User: How does this starting nanobody sit on its target, ADP-ribosylation factor-like protein 3 from Araneoidea?

Target: MSVLLNAAENKWKACMIVGGCAVVGISAYTFYSYYQNKRRMIDEGFEDISIIDDSVKKILVLGLSGAGKSTFLCQLSLSENNSMLPDNSGGLNVVSVHCKKGRVLNFSEMGGSENIRMYWYNFVQDTDLLIYIVDSTDEHRLAESVKELRILTACDKLKKTPIIILANKQDLQNAASPESIAAAFGIPELSRQNKIAVFPLEMPPDSDGVSQSVLKVKKIAIDLCLGK

Starting design: EVQLQASGGGLVQAGGSLRLSCAASRSLFRSGWFGWYRQAPGKQRELVASIIGDDAKVYPDSVKGRFAISRDNAENTVYLQMNSLKPEDTAVYYCNTWTSSGRDFWGQGTQVTVSS

Structure prediction before any mutation:
């Protein structure tokens, strides 16, 4: 009896040996993991994780410009004891969180300017978790932020994807509470059709190290995408 | 696909308390998202509580402060403690989990009836 882990699978070993191109290796590994996961689930009628190895999970980080996406990714990178920021070629910042058994969460940021938002829905396909960051102090653009998320949740591509809204800047005096942010987004209504929740986030610029709120979000993402 | 077992419903007077239990199979309990929903006659099903990961908990305003969700990893069980019950809490209560494969799993409902 062999335990089938993606890293040990002979069919994809050659793709995994391409160590100089992490993107290629991650893509091939993701495809192989996804295929094995689907086959096992279909055969057994329930989830059996003994053969499933979804080693790479895609987490998309969205929000309007100035919401704090880049700061969040920076703190996330620091929490990994990684001094290198991800390559932004192609308009995406990516931070990888490395977990046990070679499992990886890729947090990808897209720009939140008006010109870029029209492309958000093209990138939500096969997203395992959507993180949507809101500036809790920006009451002028709150309705705009709500509108953009509502456009995404109307898209069939996100029907089965959990959504975590981060009410950012909770360290600031004029920040709307996470409860007010949830009310503005209509969370009771959206919760009937989507797995969606609001959590506080703060990343004060004068604090040393990684904010506890970022570490809590990191743990939530691990639990959601990789299970317990 | 009955791998979630909800129990603990019943008849209780207004102001009373009930604790609902949702026992999950070991494989489903590895899920990072559990929820309790309720559906009253003639109404749409609504979220009552969620627990995400070990202890990230979410409640709508209608039950906040009265209901508490928790999980017991040793027993593979999720609980909903309902205090200060009101007649408008009368409904069939369902537990639910979402797996990382994107599948929802629903338990059988348990009836909660709150008399005035």
């Amino acid at each position: 009896m062999s335990v089938l882990l993606n890293a040990a699978e002979n069919k994809w070993k050659a793709c995994m040996i391409v160590g100089g191109c992490a993107v290629v290796g991650i893509s091939a590994y993701t495809f192989y993991s996804y295929y094995q996961n689907k086959r096992r689930m279909i055969d057994e009628g329930f989830e059996d994780i003994s053969i499933i190895d979804d080693s790479v999970k895609k987490i998309l980080v969205l929000g309007l410009s100035g919401a704090g996406k880049s700061t969040f990714l920076c703190q996330l990178s620091l929490s990994e004891n990684n001094s290198m920021l991800p390559d932004n070629s192609g308009g995406l910042n990516v931070v990888s969180v490395h977990c046990k058994k070679g499992r990886v969460l890729n947090f990808s940021e897209m720009g939140g300017s008006e010109n870029i938002r029209m492309y958000w829905y093209n990138f939500v396909q096969d997203t395992d978790l959507l993180i949507y960051i809101v500036d809790s102090t920006d009451e002028h653009r709150l309705a705009e932020s709500v509108k953009e998320l509502r456009i995404l949740t109307a898209c069939d591509k996100l029907k089965k994807t959990p959504i975590i809204i981060l009410a950012n800047k909770q360290d600031l005096q004029n920040a709307a509470s996470p409860e007010s942010i949830a009310a503005a987004f209509g969370i009771p209504e959206l919760s009937r059709q989507n797995k969606i929740a609001v959590f506080p986030l703060e990343m004060p610029p004068d604090s040393d190290g990684v904010s506890q709120s970022v570490l809590k979000v990191k743990k939530i993402a691990i639990d959601l995408c990789l299970g317990k | 696909e009955v791998q979630l077992q909800a129990s603990g419903g019943g008849l209780v007077q207004a102001g009373g308390s009930l604790r609902l239990s949702c026992a999950a199979s070991r494989s489903l309990f590895r899920s990072g998202w559990f929820g309790w929903y309720r559906q009253a006659p003639g109404k749409q099903r609504e979220l009552v509580a969620s627990i995400i990961g070990d202890d990230a908990k979410v409640y709508p305003d209608s039950v906040k402060g009265r209901f508490a969700i928790s999980r017991d990893n040793a027993e593979n069980t999720v609980y909903l403690q309902m205090n200060s019950l009101k007649p408008e809490d009368t409904a069939v209560y369902y537990c639910n989990t979402w797996t990382s494969s994107g599948r929802d799993f629903w338990g059988q409902g348990t009836q909660v009836t709150v008399s005035s």

Model: Every structure and outcome here comes from prediction, and none is measured. Numbering runs sequentially along each chain, without an antibody scheme.

The binder's Trp33, in CDR1, lies against target Pro162, Ile164, Lys195, Ile196, Ala197 and Leu224. In CDR2, Ile52, Ala56 and Val58 gather around target Phe199. CDR3 meets target Lys195 through Asn96, Trp98 and Asp104, while framework residues reach target Glu179, Ser191 and Arg192.

User: What happens in the first trial, Trp33Ile?

Model: Predicted binding is much weaker. Trp33 covers a largely nonpolar patch from target Pro162 to Leu224, and with isoleucine no reliable pose emerges. The smaller side chain probably cannot span that surface.

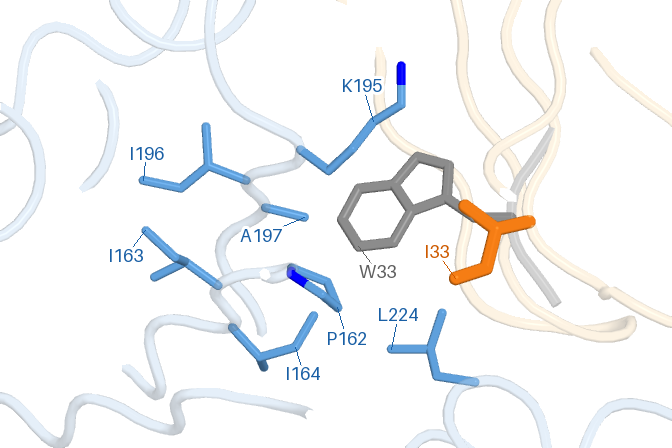
Trp33Ile near target Pro162, Lys195 and Leu224, with the old side chain gray, the new one orange and target residues blue. Throughout, dashed lines are the polar contacts of just the one model drawn; only those that persist from model to model count as bonds in the text.

User: And Ser101Trp, in CDR3?

Model: It is predicted to be very harmful. Ser101 has no consistent target contact, yet the variant finds no dependable placement. Lost contacts cannot explain this, though the bulky ring may disturb the loop.

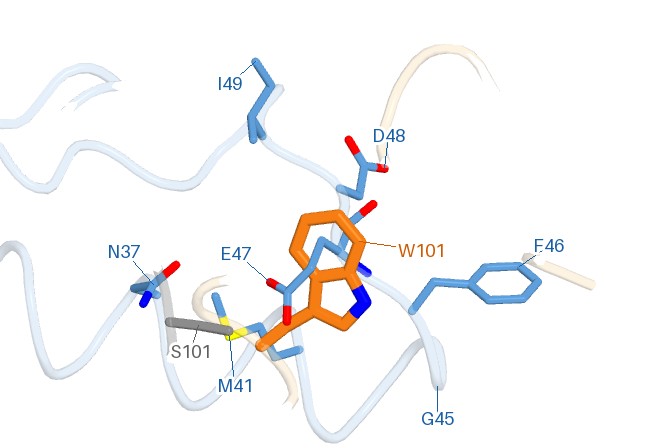
Ser101Trp near target Met41, Phe46 and Glu47.

User: What about Arg103His?

Model: Predicted binding is essentially unchanged. Neither side chain at this CDR3 position holds a lasting contact with the target, so the starting sequence remains the working design.

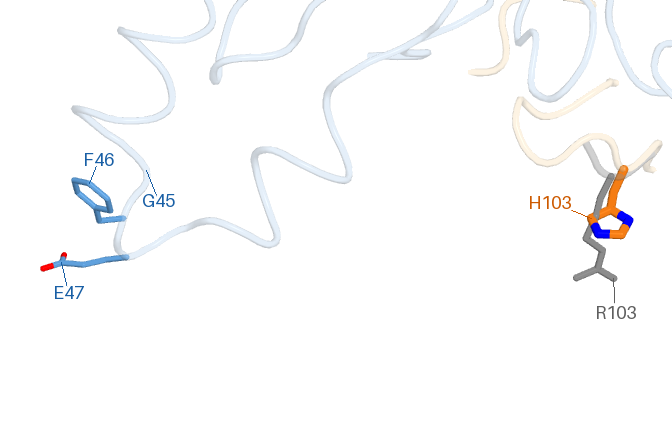
Arg103His near target Gly45, Phe46 and Glu47.

User: How does Gly102Glu fare?

Model: Predicted binding is far weaker. Gly102 only grazes target Lys160, and the glutamate variant has no trustworthy pose. An acid may be unwelcome near target Asp126 and Asp128.

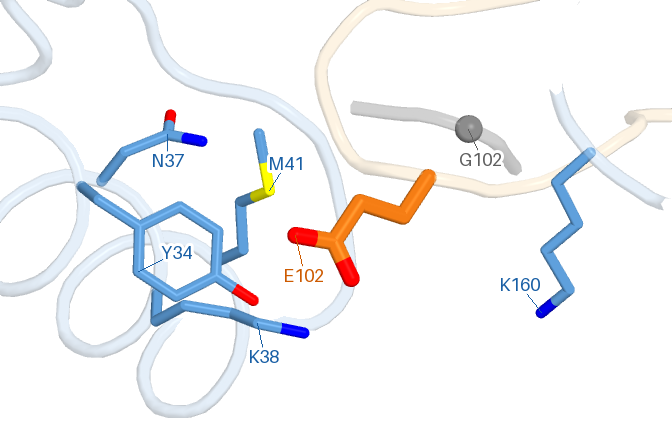
Gly102Glu near target Lys38, Met41 and Lys160.

User: What does Arg30Asp + Gly102Arg do?

Model: The pair is predicted to be helpful and enters the working design. In CDR1, Asp30 keeps Arg30's backbone hydrogen bond with target Lys228. Arg102 reaches where glycine cannot, resting against target Lys160 and hydrogen bonding to the Thr127 backbone, while binder Trp98 loses its bond to the Lys160 backbone. Both new charges plausibly suit their surroundings, but neither substitution can be credited alone.

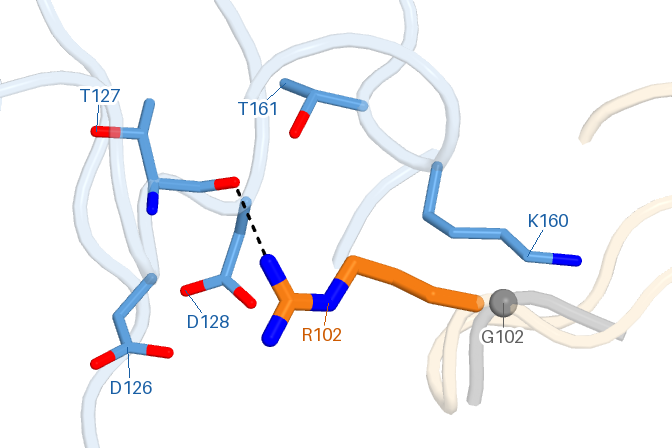
Gly102Arg near target Asp126, Thr127, Asp128 and Lys160.

User: And Val58Gln?

Model: Predicted binding is stronger, so Gln58 is carried forward. Valine touches only target Phe199. Glutamine keeps that contact, adds Ala197 and hydrogen bonds to the Val198 backbone, suggesting that this strand rewards a longer side chain with a polar tip. Elsewhere, binder Trp98 regains its Lys160 bond and Ser100 bonds through its backbone to target Lys57, although Trp33 loses some packing.

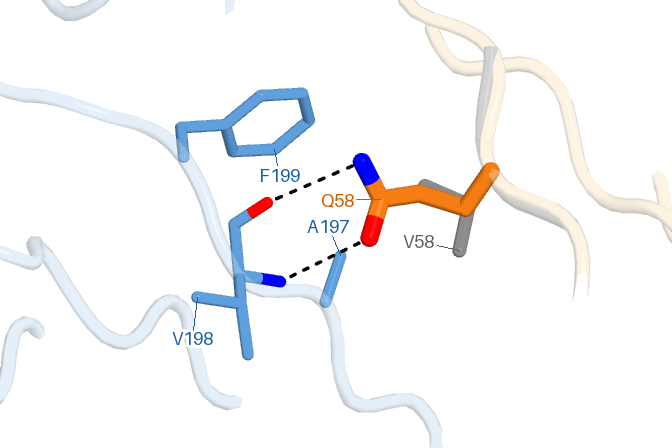
Val58Gln near target Ala197, Val198 and Phe199.

User: What comes of Ala56Leu?

Model: This one is predicted to be harmful. Leucine touches target Phe199 and Ile220 just as alanine does, but binder Ile52 loses both and Gln58 loses Phe199. The extra bulk seems to displace its CDR2 neighbours, and gains at binder Trp33 and Asp54 do not compensate.

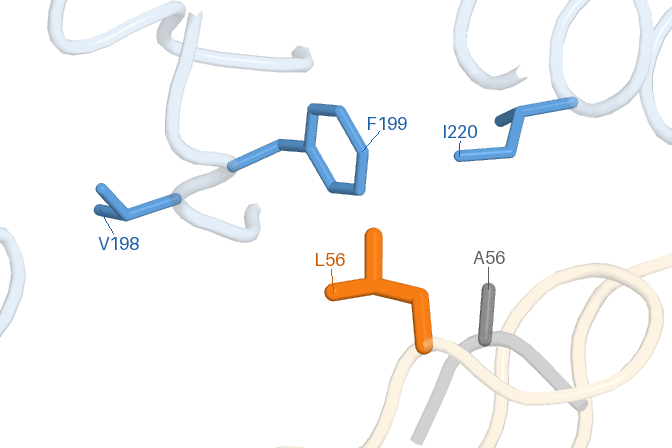
Ala56Leu near target Val198, Phe199 and Ile220.

User: How about Ala56Val + Arg102Glu?

Model: Together they make predicted binding much weaker. Val56 keeps target Phe199 but loses Ile220. In the working design, Arg102 bonds to the target's Thr127 backbone and forms a salt bridge with Asp128, whereas Glu102 holds no stable contact. Binder Asp104 also loses its salt bridge to target Lys195. Charge repulsion would fit both glutamate trials, though valine may share the blame.

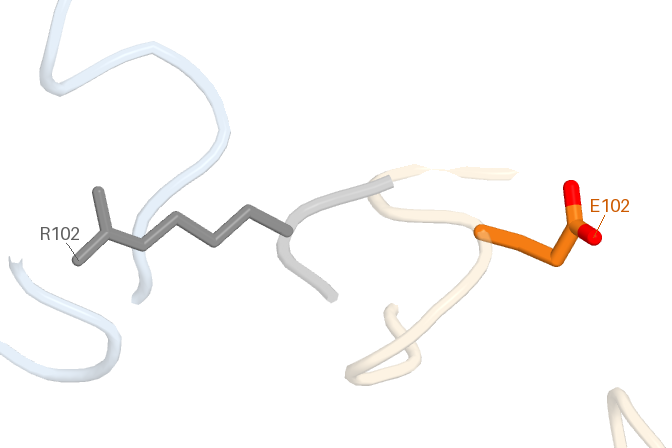
Arg102Glu, with no target residue near enough to be drawn.

User: What does Ser100Ala change?

Model: It is predicted to be harmless, with no real gain, so serine stays. Alanine preserves the backbone hydrogen bond to target Lys57 and the contact with Leu226, neither of which appears to need the hydroxyl.

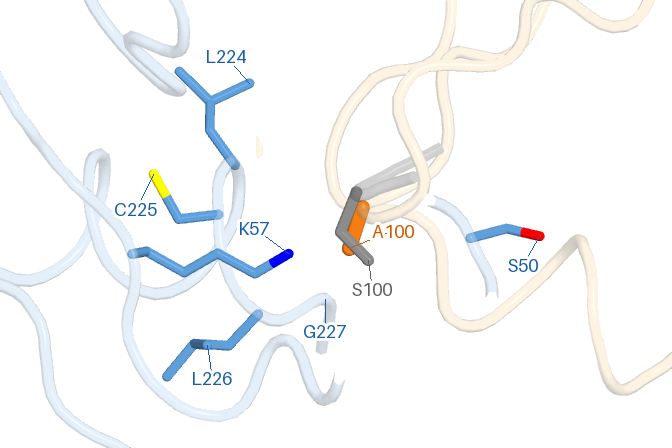
Ser100Ala near target Lys57 and Leu226.

User: And Ser100Thr?

Model: Predicted binding stays about level, and the working design is unchanged. Threonine gives up the bond to target Lys57 but touches Cys225 as well as Leu226, while binder Trp98 settles against target Lys160. These shifts may cancel out.

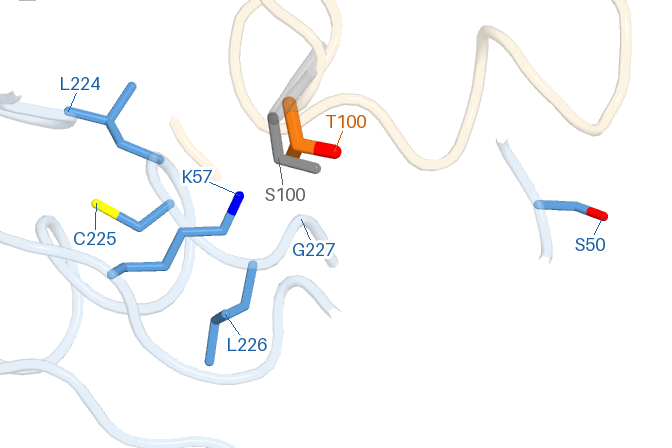
Ser100Thr near target Lys57, Cys225 and Leu226.

User: What about Ser101Arg + Arg102Thr?

Model: The combination is predicted to be harmless but no improvement, and is not kept. Thr102 loses the arginine's contacts with target Thr127 and Asp128, while position 101, previously unengaged, gains a salt bridge with target Asp54. One charge pair may be replacing another.

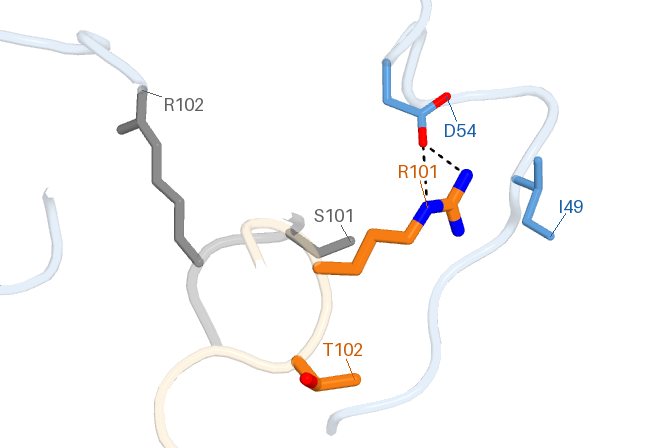
Ser101Arg + Arg102Thr, with target Ile49 and Asp54.

User: How does Gly32His turn out?

Model: Predicted binding is weaker. This CDR1 glycine just brushes target Asp223, Leu224 and Gly227. Histidine presses against Asp223 and Gly227, and binder Trp33 gains packing, but the backbone bonds from binder Asp30 to target Lys228 and binder Ser100 to target Lys57 disappear. The ring probably shifts the loops out of register.

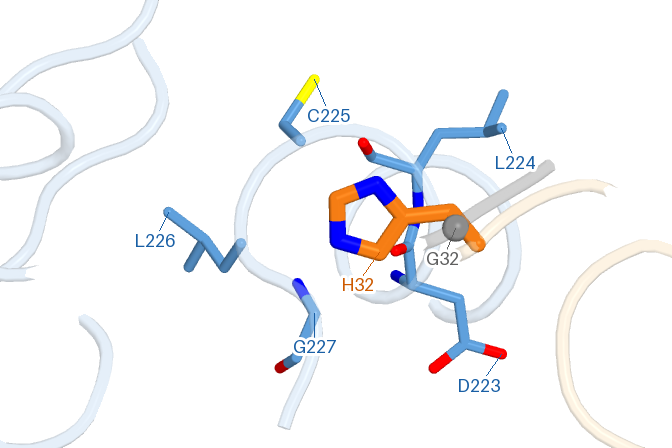
Gly32His near target Asp223, Leu224 and Gly227.

User: And Asp104Trp?

Model: The substitution is predicted to be highly harmful. Asp104 forms a salt bridge with target Lys195, which tryptophan cannot do, and the complex no longer settles into a credible arrangement.

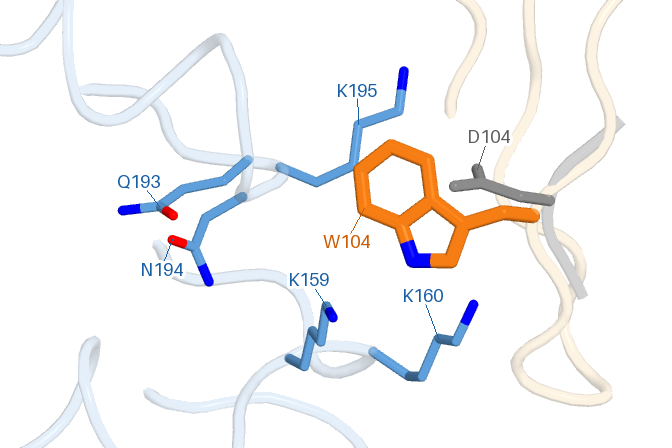
Asp104Trp near target Lys159, Lys160 and Lys195.

User: What about Asp104Tyr?

Model: Predicted binding is far weaker, again without a reliable pose. Tyrosine has a hydroxyl but no negative charge to pair with target Lys195. Both variants suggest that this lysine-rich spot prefers a small acid, although lost charge and added bulk cannot be separated.

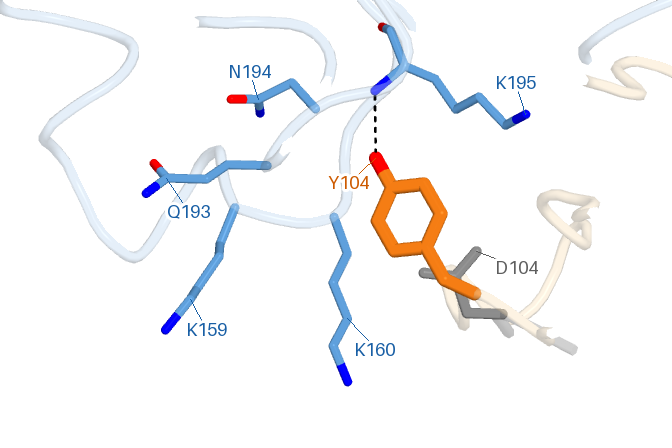
Asp104Tyr near target Lys160, Asn194 and Lys195.

User: What happens with Trp98Leu?

Model: It is predicted to be helpful and joins the working design. Leucine keeps tryptophan's packing against target Pro162 and Lys195, without the hydrogen bond to the Lys160 backbone. Binder Arg102 now leans on Lys160, but loses its Thr127 bond, and binder Asn96 and Gln58 lose contacts with target Lys195 and Phe199, respectively. The contacts do not readily explain the gain, though a smaller residue may let CDR3 fit more easily.

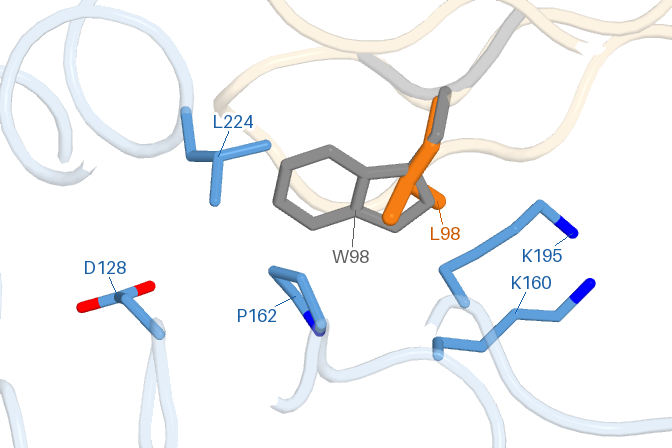
Trp98Leu near target Lys160, Pro162 and Lys195.

User: And Ile52Thr + Ser100Asn?

Model: Predicted binding is much weaker. Ile52 nestles among target Phe199, Ile220 and Leu224, and Ser100 meets target Lys57, Cys225 and Leu226, but the variant has no dependable pose. Putting polar threonine into that hydrophobic cluster is a plausible cause, though asparagine's part is unresolved.

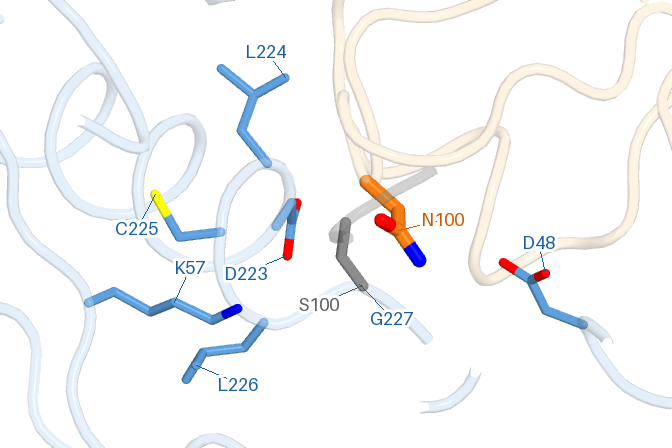
Ser100Asn near target Lys57, Cys225 and Leu226.

User: Which design comes out best overall?

Model: The one carrying Arg30Asp + Val58Gln + Trp98Leu + Gly102Arg. Its predicted binding is much stronger than the starting design's, and its interface is modelled with confidence.

Final design: EVQLQASGGGLVQAGGSLRLSCAASRSLFDSGWFGWYRQAPGKQRELVASIIGDDAKQYPDSVKGRFAISRDNAENTVYLQMNSLKPEDTAVYYCNTLTSSRRDFWGQGTQVTVSS

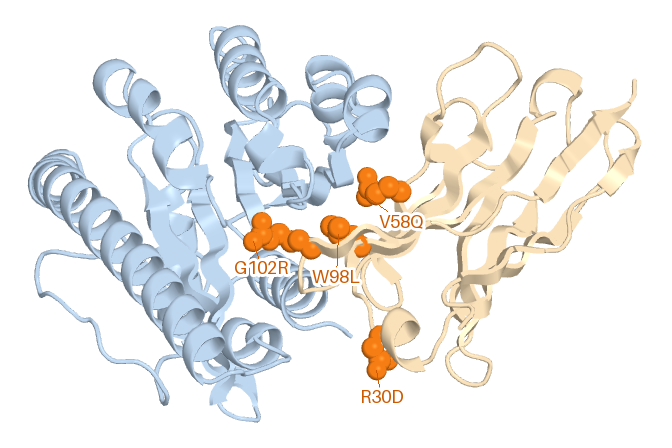
The whole final complex, with the target pale blue, the binder pale orange and side chains that differ from the start as orange spheres.

User: So what does this target want from a binder?

Model: The predictions favor nonpolar cover for target Pro162, Phe199, Ile220, Leu224 and the stalk of Lys195. The binder supplies it with a broad ring at 33, a hydrophobic residue at 52, a small alanine at 56, and leucine in preference to tryptophan at 98.

Around that core, they favor glutamine at binder position 58 to reach the target's Val198 backbone, and aspartate at 104 to pair with target Lys195. Arginine at 102 suits target Asp128, although threonine there with arginine at 101 does about as well. Binder position 100 accepts serine, alanine or threonine, and 103 tolerates histidine.

They argue against shrinking Trp33, adding bulk at 32 or 56, and placing tryptophan at 101, glutamate at 102 or an aromatic ring at 104.